The surface this binder covers on bacterial chloramphenicol acetyltransferase is a helix near the target's C-terminus, together with neighbouring loops and strands. It is rich in charged side chains, with leucines among them. The binder is a helical miniprotein of 63 residues.

Target sequence: MNSFYNEEELQHIGFKKIGKDIKLSRKASIYNPEIMEIGNNVRIDDFCILSGKIKIGSHIHIAAYCGLWGTEGICIDDFCNLSSRISIYTYSDDYSGLTLTNPCIPDKYKKLDKGGIYINRHVIIGAFSVILPGVEIGEGVAVGAMSLVKNNLKSWRIYAGIPAKELKKRKKDVLKLEREFLKEYQQMQR

Starting binder: SSFLDKPNPSGMDYLRAAYLEMLARGIDPEKAAAIWDAAVDYADDEGVPDELAKGIYDFVMSQ

This is the structural model for those sequences.
């Protein structure tokens, strides 16, 4: 079954910027597309929710059931792979009991933790993981499934856990494979 | 190149743009690959050094 928008339908959504070779499911929910940018060769699967200021690069897969809550800005750079059921929050309530919570309550009673999120290139994030406000994930990071990312992650390392902790360095062999892919992709665009 | 259409292009963005430009200008693909691979071989924990990649790009564009 093909749930993806055709080209004419994609243009009618009204993205601020959208490239070529896009596979966006009709079953995804897109809120504020006029402030969103999508590069080339991007696939976004069923039941994703994209809301707010979101910039997506090229050669990216966002698997089913991901929630991108981008009020404070989410940037996902090239060659990223987001597995299913990932939640990315650029804002969060105060859990301490010092304030009221939830979106039905006026802001004067709340103290939200806010921050934009930047996911650098060649990042892969395992299923069911959660990314909290203000996090920058370095180039080439891998995050294991069911991880809580609440702090910045250093490049070319593997993290996992609740909260996510560094496990080991990640190999950079993917960069040479990227070179071969870019050559072939450019040829296909001729 | 689309890799440079962002506010703060990284070193890898410059390397990608340089590589594709070399191919577009008809430079021997094996030479272009060797330049890329040399830059990657200098990568540290933070990836390919920005100065190195931008230097390669600037040289290619000055041709």
């Amino acid at each position: 079954m093909n749930s993806f928008y055709n080209e004419e339908e994609l243009q009618h959504i009204g993205f601020k910027k959208i490239g070529k070779d896009i596979k966006l499911s009709r079953k995804a929910s897109i809120y504020n597309p006029e402030i969103m940018e999508i590069g080339n060769n991007v696939r976004i699967d069923d039941f994703c929710i994209l809301s707010g200021k979101i910039k997506i690069g090229s050669h990216i897969h966002i698997a089913a059931y991901c929630g991108l809550w981008g009020t404070e800005g989410i940037c996902i750079d090239d060659f990223c792979n987001l597995s299913s059921r990932i939640s990315i929050y650029t804002y969060s309530d105060d859990y301490s009991g010092l304030t009221l919570t939830n979106p039905c309550i006026p802001d004067k009673y709340k103290k939200l933790d806010k921050g934009g999120i930047y996911i650098n290139r060649h990042v892969i994030i395992g299923a069911f993981s959660v990314i909290l406000p203000g996090v920058e994930i370095g180039e080439g990071v891998a995050v294991g499934a069911m991880s809580l990312v609440k702090n910045n992650l250093k490049s070319w390392r593997i993290y996992a856990g609740i909260p996510a902790k560094e496990l080991k360095k990640r190999k950079k062999d993917v960069l040479k494979l990227e070179r071969e892919f870019l050559k072939e992709y450019q040829q296909m665009q001729r | 190149s689309s890799f440079l259409d962002k506010p703060n292009p990284s070193g890898m963005d410059y390397l990608r743009a340089a590589y594709l430009e070399m191919l577009a200008r008809g430079i021997d693909p094996e030479k272009a690959a060797a330049i890329w691979d040399a830059a990657v071989d200098y990568a540290d924990d933070e990836g390919v050094p920005d100065e190195l990649a931008k230097g390669i790009y600037d040289f290619v564009m000055s041709q």

All structures and binding changes here are computed, and none is measured in a lab. Each design is made from, and compared with, the parent, meaning the best design so far. Mutations are always in the binder, and the residues they contact belong to the target.

Q: Binder loop residue S10 hydrogen-bonds to target R121, and G47, in another loop, grazes W156 and K172. With S10D and G47P, is predicted binding stronger or weaker?

A: Stronger, and this becomes the parent. D10 forms a salt bridge with R121, though it sits near the like-charged E139. P47 rests against S155 and may stiffen its loop. Either mutation could be responsible.

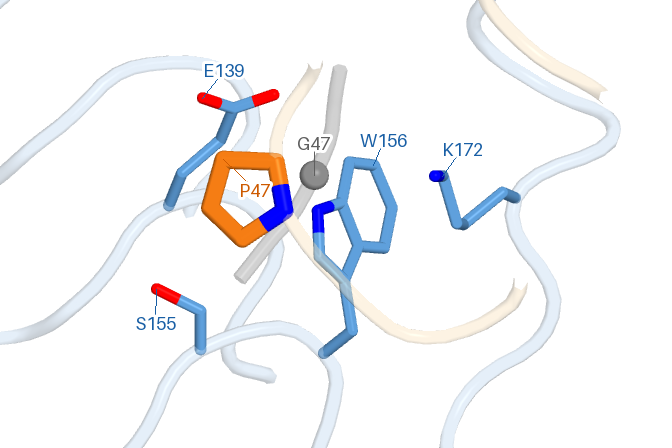
G47P beside target E139, S155, W156 and K172, with the old side chain gray, the new one orange and target residues blue. In every panel, a dashed line is a polar contact in that particular model; the text goes by what most predictions agree on, which may be fewer bonds.

Q: M12, in the binder's first helix, lies against target R121. What happens to predicted affinity with M12I?

A: It rises, and M12I is carried forward. I12 makes no lasting contact, and D10 loses its salt bridge, while the binder's K6, D13 and P47 pick up packing on target Y118, R121 and E139, respectively. These exchanges do not clearly explain the gain.

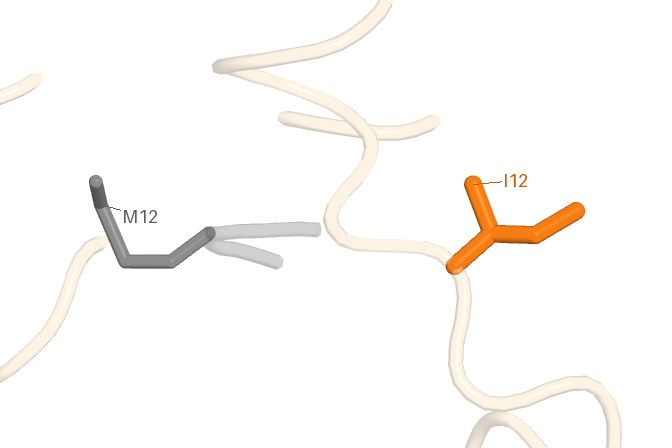
M12I, with the old binder overlaid on the new pose and no target residue near enough to draw.

Q: D13, in the first helix, forms a salt bridge with target R121. V40, in the second, touches L175 and hydrogen-bonds to K172 through the backbone. If the binder carried D13F and V40M, would modelled binding get stronger?

A: No, it would weaken sharply, leaving no reliable docked structure. Phenylalanine cannot pair with arginine's charge, and methionine may crowd its site, but the two effects cannot be separated.

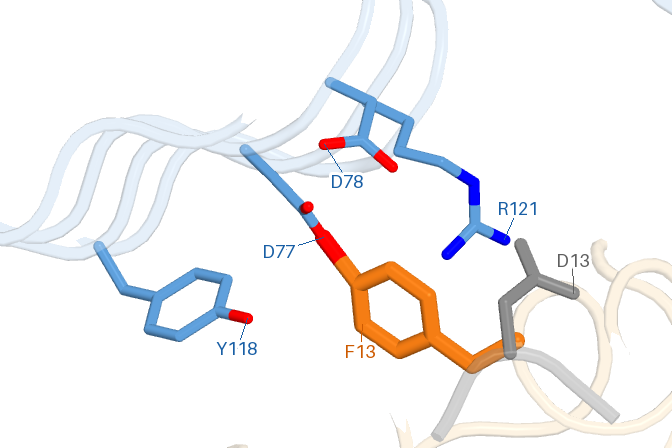
D13F with target D77, D78, Y118 and R121.

Q: R16, in the first helix, pairs with target E178 but lies near the positive R121. Is the R16I variant predicted to bind more strongly or more weakly?

A: Much more weakly, and its placement becomes uncertain. In this parent, losing the salt bridge seems to cost more than relieving the repulsion repays.

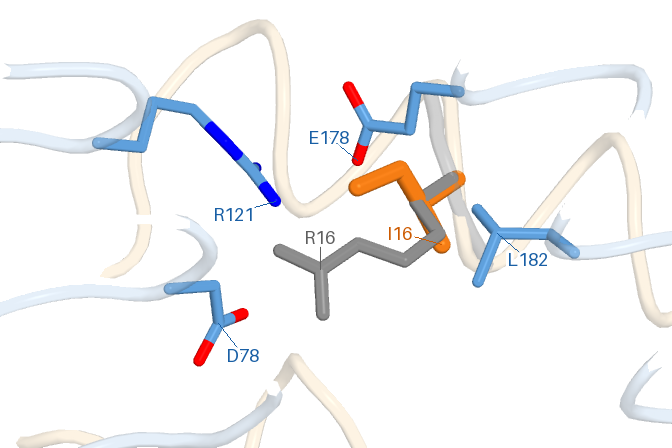
R16I with target D78, R121, E178 and L182.

Q: Binder loop residue K6 leans on target Y118 and hydrogen-bonds to it. What does K6M do to computed affinity?

A: Affinity falls. M6 settles against target K55, C75 and D77 instead, and the binder's W36 loses touch with L182. Methionine lacks lysine's charged, hydrogen-bonding tip, which may help position this loop.

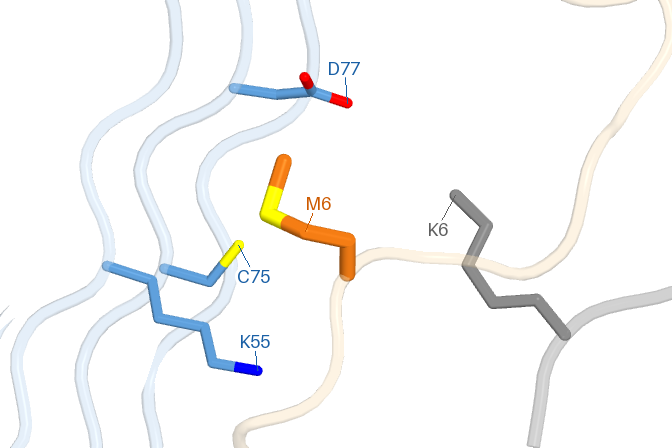
K6M near target K55, C75 and D77, with the old binder overlaid on the new pose.

Q: W36, in the second helix, spreads across target L175, E178, R179 and L182 and hydrogen-bonds to the L175 backbone. Would W36Q strengthen predicted binding?

A: No, it would weaken it greatly, with no trustworthy pose remaining. Glutamine can donate a hydrogen bond, but probably cannot replace a broad aromatic face lying on the target helix.

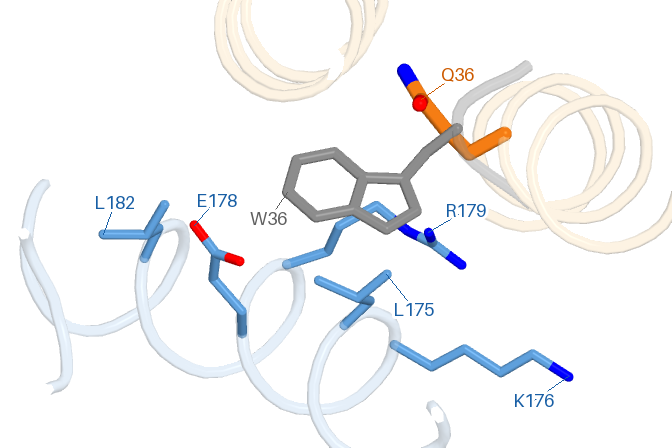
W36Q with target L175, K176, E178, R179 and L182.

Q: F3, near the binder's N-terminus, sits against target G73, C75 and Y118. With F3I, is expected binding stronger or weaker?

A: Weaker. I3 finds no stable partner, and the binder's K6 stops packing on Y118. The shorter, branched side chain may lack the reach to hold this end down.

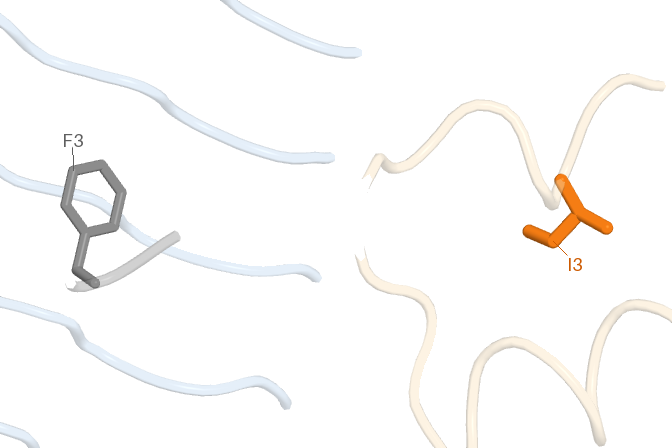
F3I, with the old binder overlaid on the new pose and no target residue near enough to draw.

Q: D37, in the second helix, touches target K176 and forms a salt bridge with R179. How does predicted affinity respond to D37E?

A: It drops steeply, and the binder has no dependable placement. The charge is unchanged, so the extra methylene may put the carboxylate in the wrong spot.

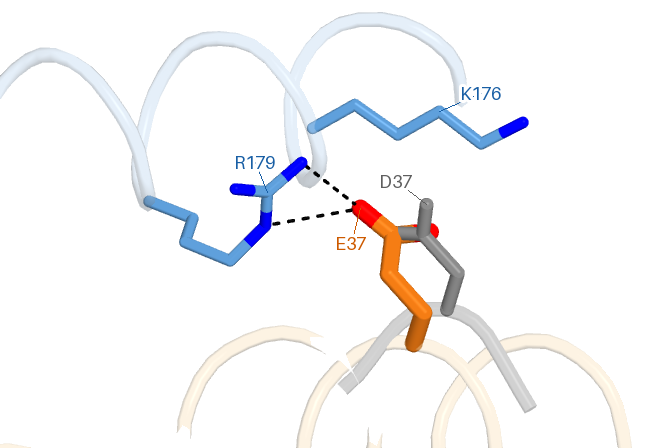
D37E with target K176 and R179.

Q: D13 pairs with target R121, and L20, further along the first helix, rests on L182. Would D13N with L20P make modelled binding stronger?

A: No, far weaker, with no credible complex. Asparagine removes the charge, while proline tends to break helices. Either could be enough.

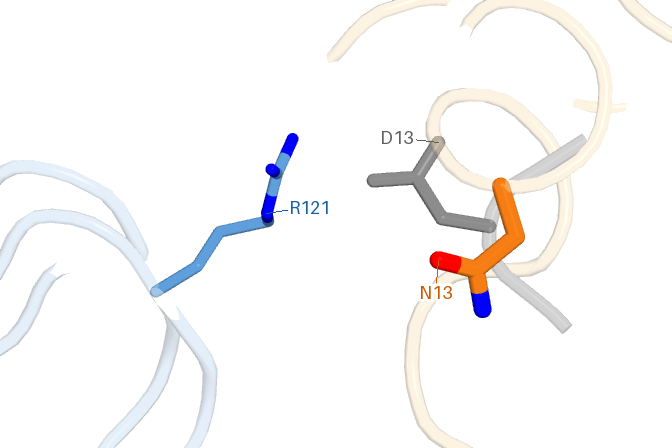
D13N with target R121.

Q: F3 contacts target G73, C75 and Y118. Y19, in the first helix, lies along R179 and hydrogen-bonds to its backbone. With F3Y and Y19Q, is predicted binding stronger or weaker?

A: Much weaker, and the pose is unresolved. Losing the ring over R179 is a plausible cause, though the added hydroxyl at position 3 might also fit poorly.

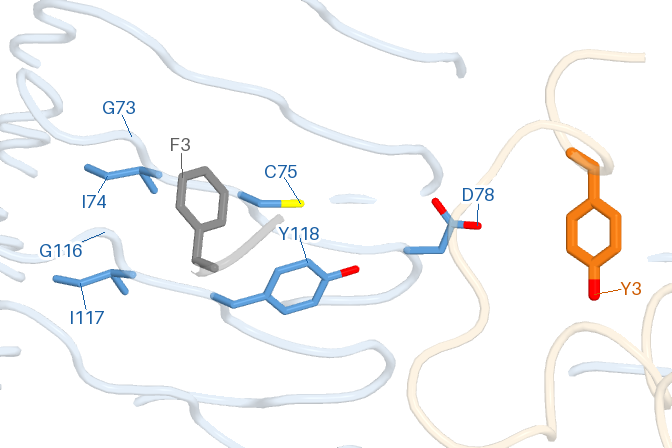
F3Y overlaid on the parent's pose, near target G73, C75, D78 and Y118.

Q: A33 and D37, a helical turn apart, both meet target R179, and D37 also touches K176. What happens to computed affinity with A33L and D37N?

A: It falls a long way, with no convincing docking. Leucine may crowd R179, and asparagine gives up the salt bridge to it. Neither is tested alone.

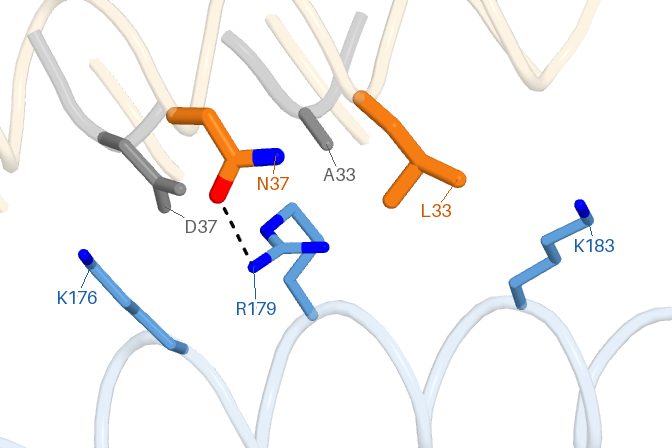
D37N and A33L with target K176, R179 and K183.

Q: The binder's D10 and I12 have no steady partners, R16 pairs with target E178, and W36 covers L175, E178, R179 and L182. Would D10S, I12Q, R16I and W36Y together strengthen predicted binding?

A: Yes, and all four enter the parent. The binder shifts, and S10 only brushes R121 and E139. Q12 lies against R121 and L175 and hydrogen-bonds to E178, while I16 packs against R179 and L182. Y36 keeps contact with L175 and R179, including the hydrogen bond to the L175 backbone. The binder's K6 now forms salt bridges with D77 and D78.

R16I alone fares badly, so its surroundings matter. Perhaps Q12 takes over the pairing with E178 while the smaller ring at 36 leaves L182 to isoleucine.

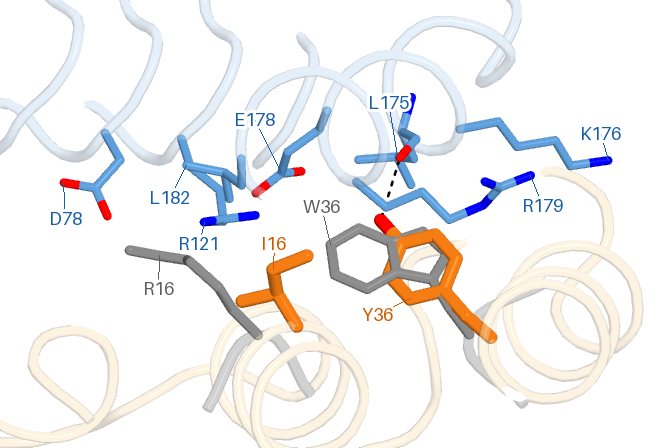
W36Y and R16I with target R121, L175, E178, R179 and L182.

Q: S10 skims target R121 and E139, and A33 touches R179. With S10W and A33H, is modelled binding stronger or weaker?

A: Far weaker, with no well-defined pose. Both put rings in place of small side chains, so crowding at either site is plausible.

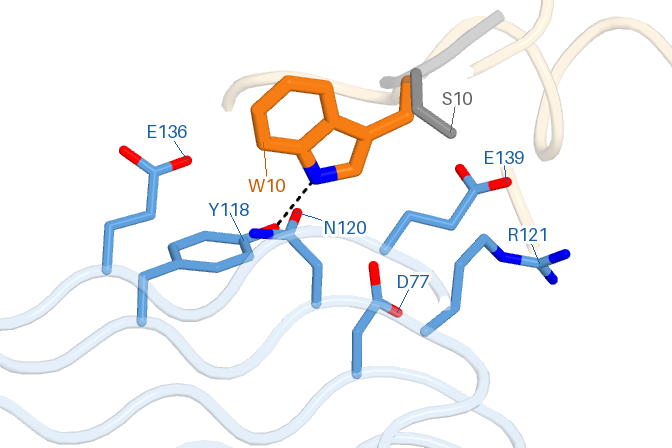
S10W with target D77, Y118, R121 and E139.

Q: A33 touches target R179, while D50, in the third helix, has no regular target contact. What do A33G and D50K do to predicted affinity?

A: It rises, and both are kept. G33 hardly reaches R179, and K50 still has no partner. Extra room for R179 or the changed overall charge might help, but the contacts do not settle it.

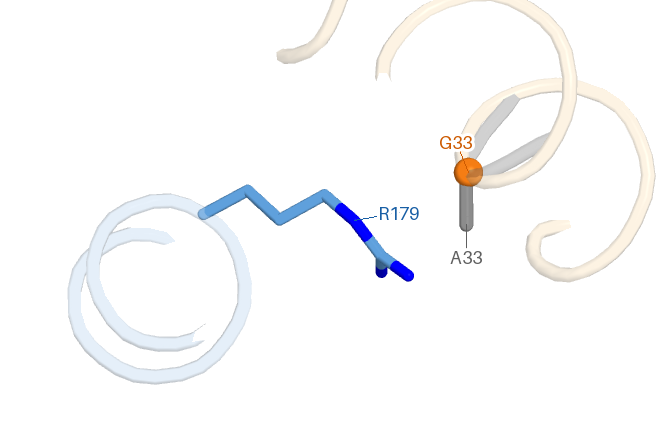
A33G with target R179.

Q: I16 sits against target R179 and L182. Would I16R, which restores the starting residue, make computed binding stronger?

A: No, much weaker. R16 regains its salt bridge with E178, but lies near the positive R121 and gives up isoleucine's packing. The binder's Q12 also loses contact with R121, and K6 with D78. The preferred residue at 16 apparently depends on its neighbours.

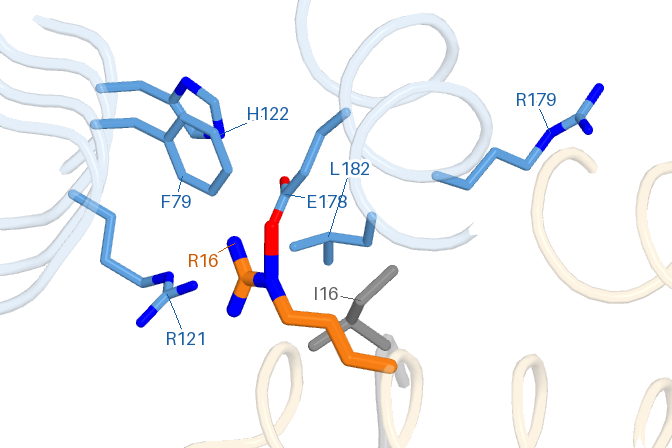
I16R with target R121, E178, R179 and L182.

Q: Q12 touches target R121 and L175 and hydrogen-bonds to E178. G33 grazes R179, V40 meets L175 and K172, and P47 rests on S155 and W156. With Q12M, G33A, V40I and P47D, is predicted binding stronger or weaker?

A: Weaker. M12 contacts R121, E139 and L175 but loses the hydrogen bond to E178. A33 touches R179, and I40 keeps L175 but loses the backbone bond to K172. D47 hydrogen-bonds to S155 and W156, yet brings its charge near E139. The lost bonds and the repulsion are all possible causes.

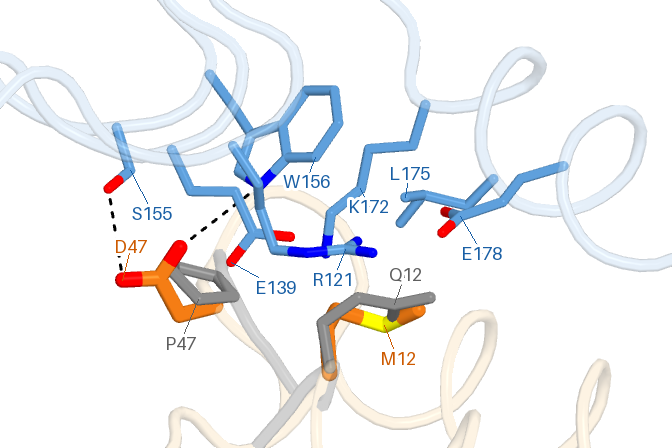
Q12M and P47D with target R121, E139, S155, W156, L175 and E178.

The best design overall is the one that introduces A33G and D50K. It differs from the start by M12Q, R16I, A33G, W36Y, G47P and D50K, and is predicted to bind far better, with a confidently modelled interface.

Final binder: SSFLDKPNPSGQDYLIAAYLEMLARGIDPEKAGAIYDAAVDYADDEPVPKELAKGIYDFVMSQ

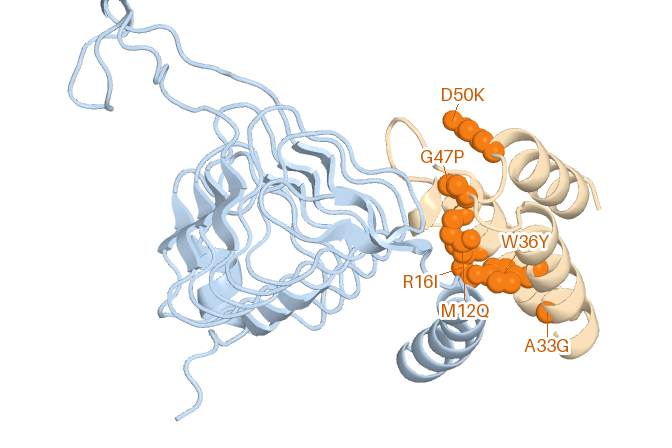
The final complex, with the target pale blue, the binder pale orange and side chains that differ from the start shown as orange spheres.

On this target, the predictions favor nonpolar cover for the helix bearing L175, R179 and L182. The binder supplies an aromatic hydrogen-bond donor at 36, tyrosine at 19, leucine at 20 and valine at 40. Isoleucine at 16 is favored in the company of Q12, which bonds to target E178, and Y36.

Around that core, they favor matched charges: binder D37 with target R179, D13 with R121, and K6 with D77 and D78. Binder D41, D45 and E46 also pair with target K176, K169 and R157, respectively, though these are never varied. Phenylalanine suits position 3, and the best design has proline at 47 and small residues at 10 and 33.

The predictions argue against replacing the ring at 36 with glutamine, lengthening D37, or changing 16 without regard to its neighbours. Bulk at 10 or 33, loss of charge at 13 or 37, and proline at 20 also look risky, although these appear only in combined mutations.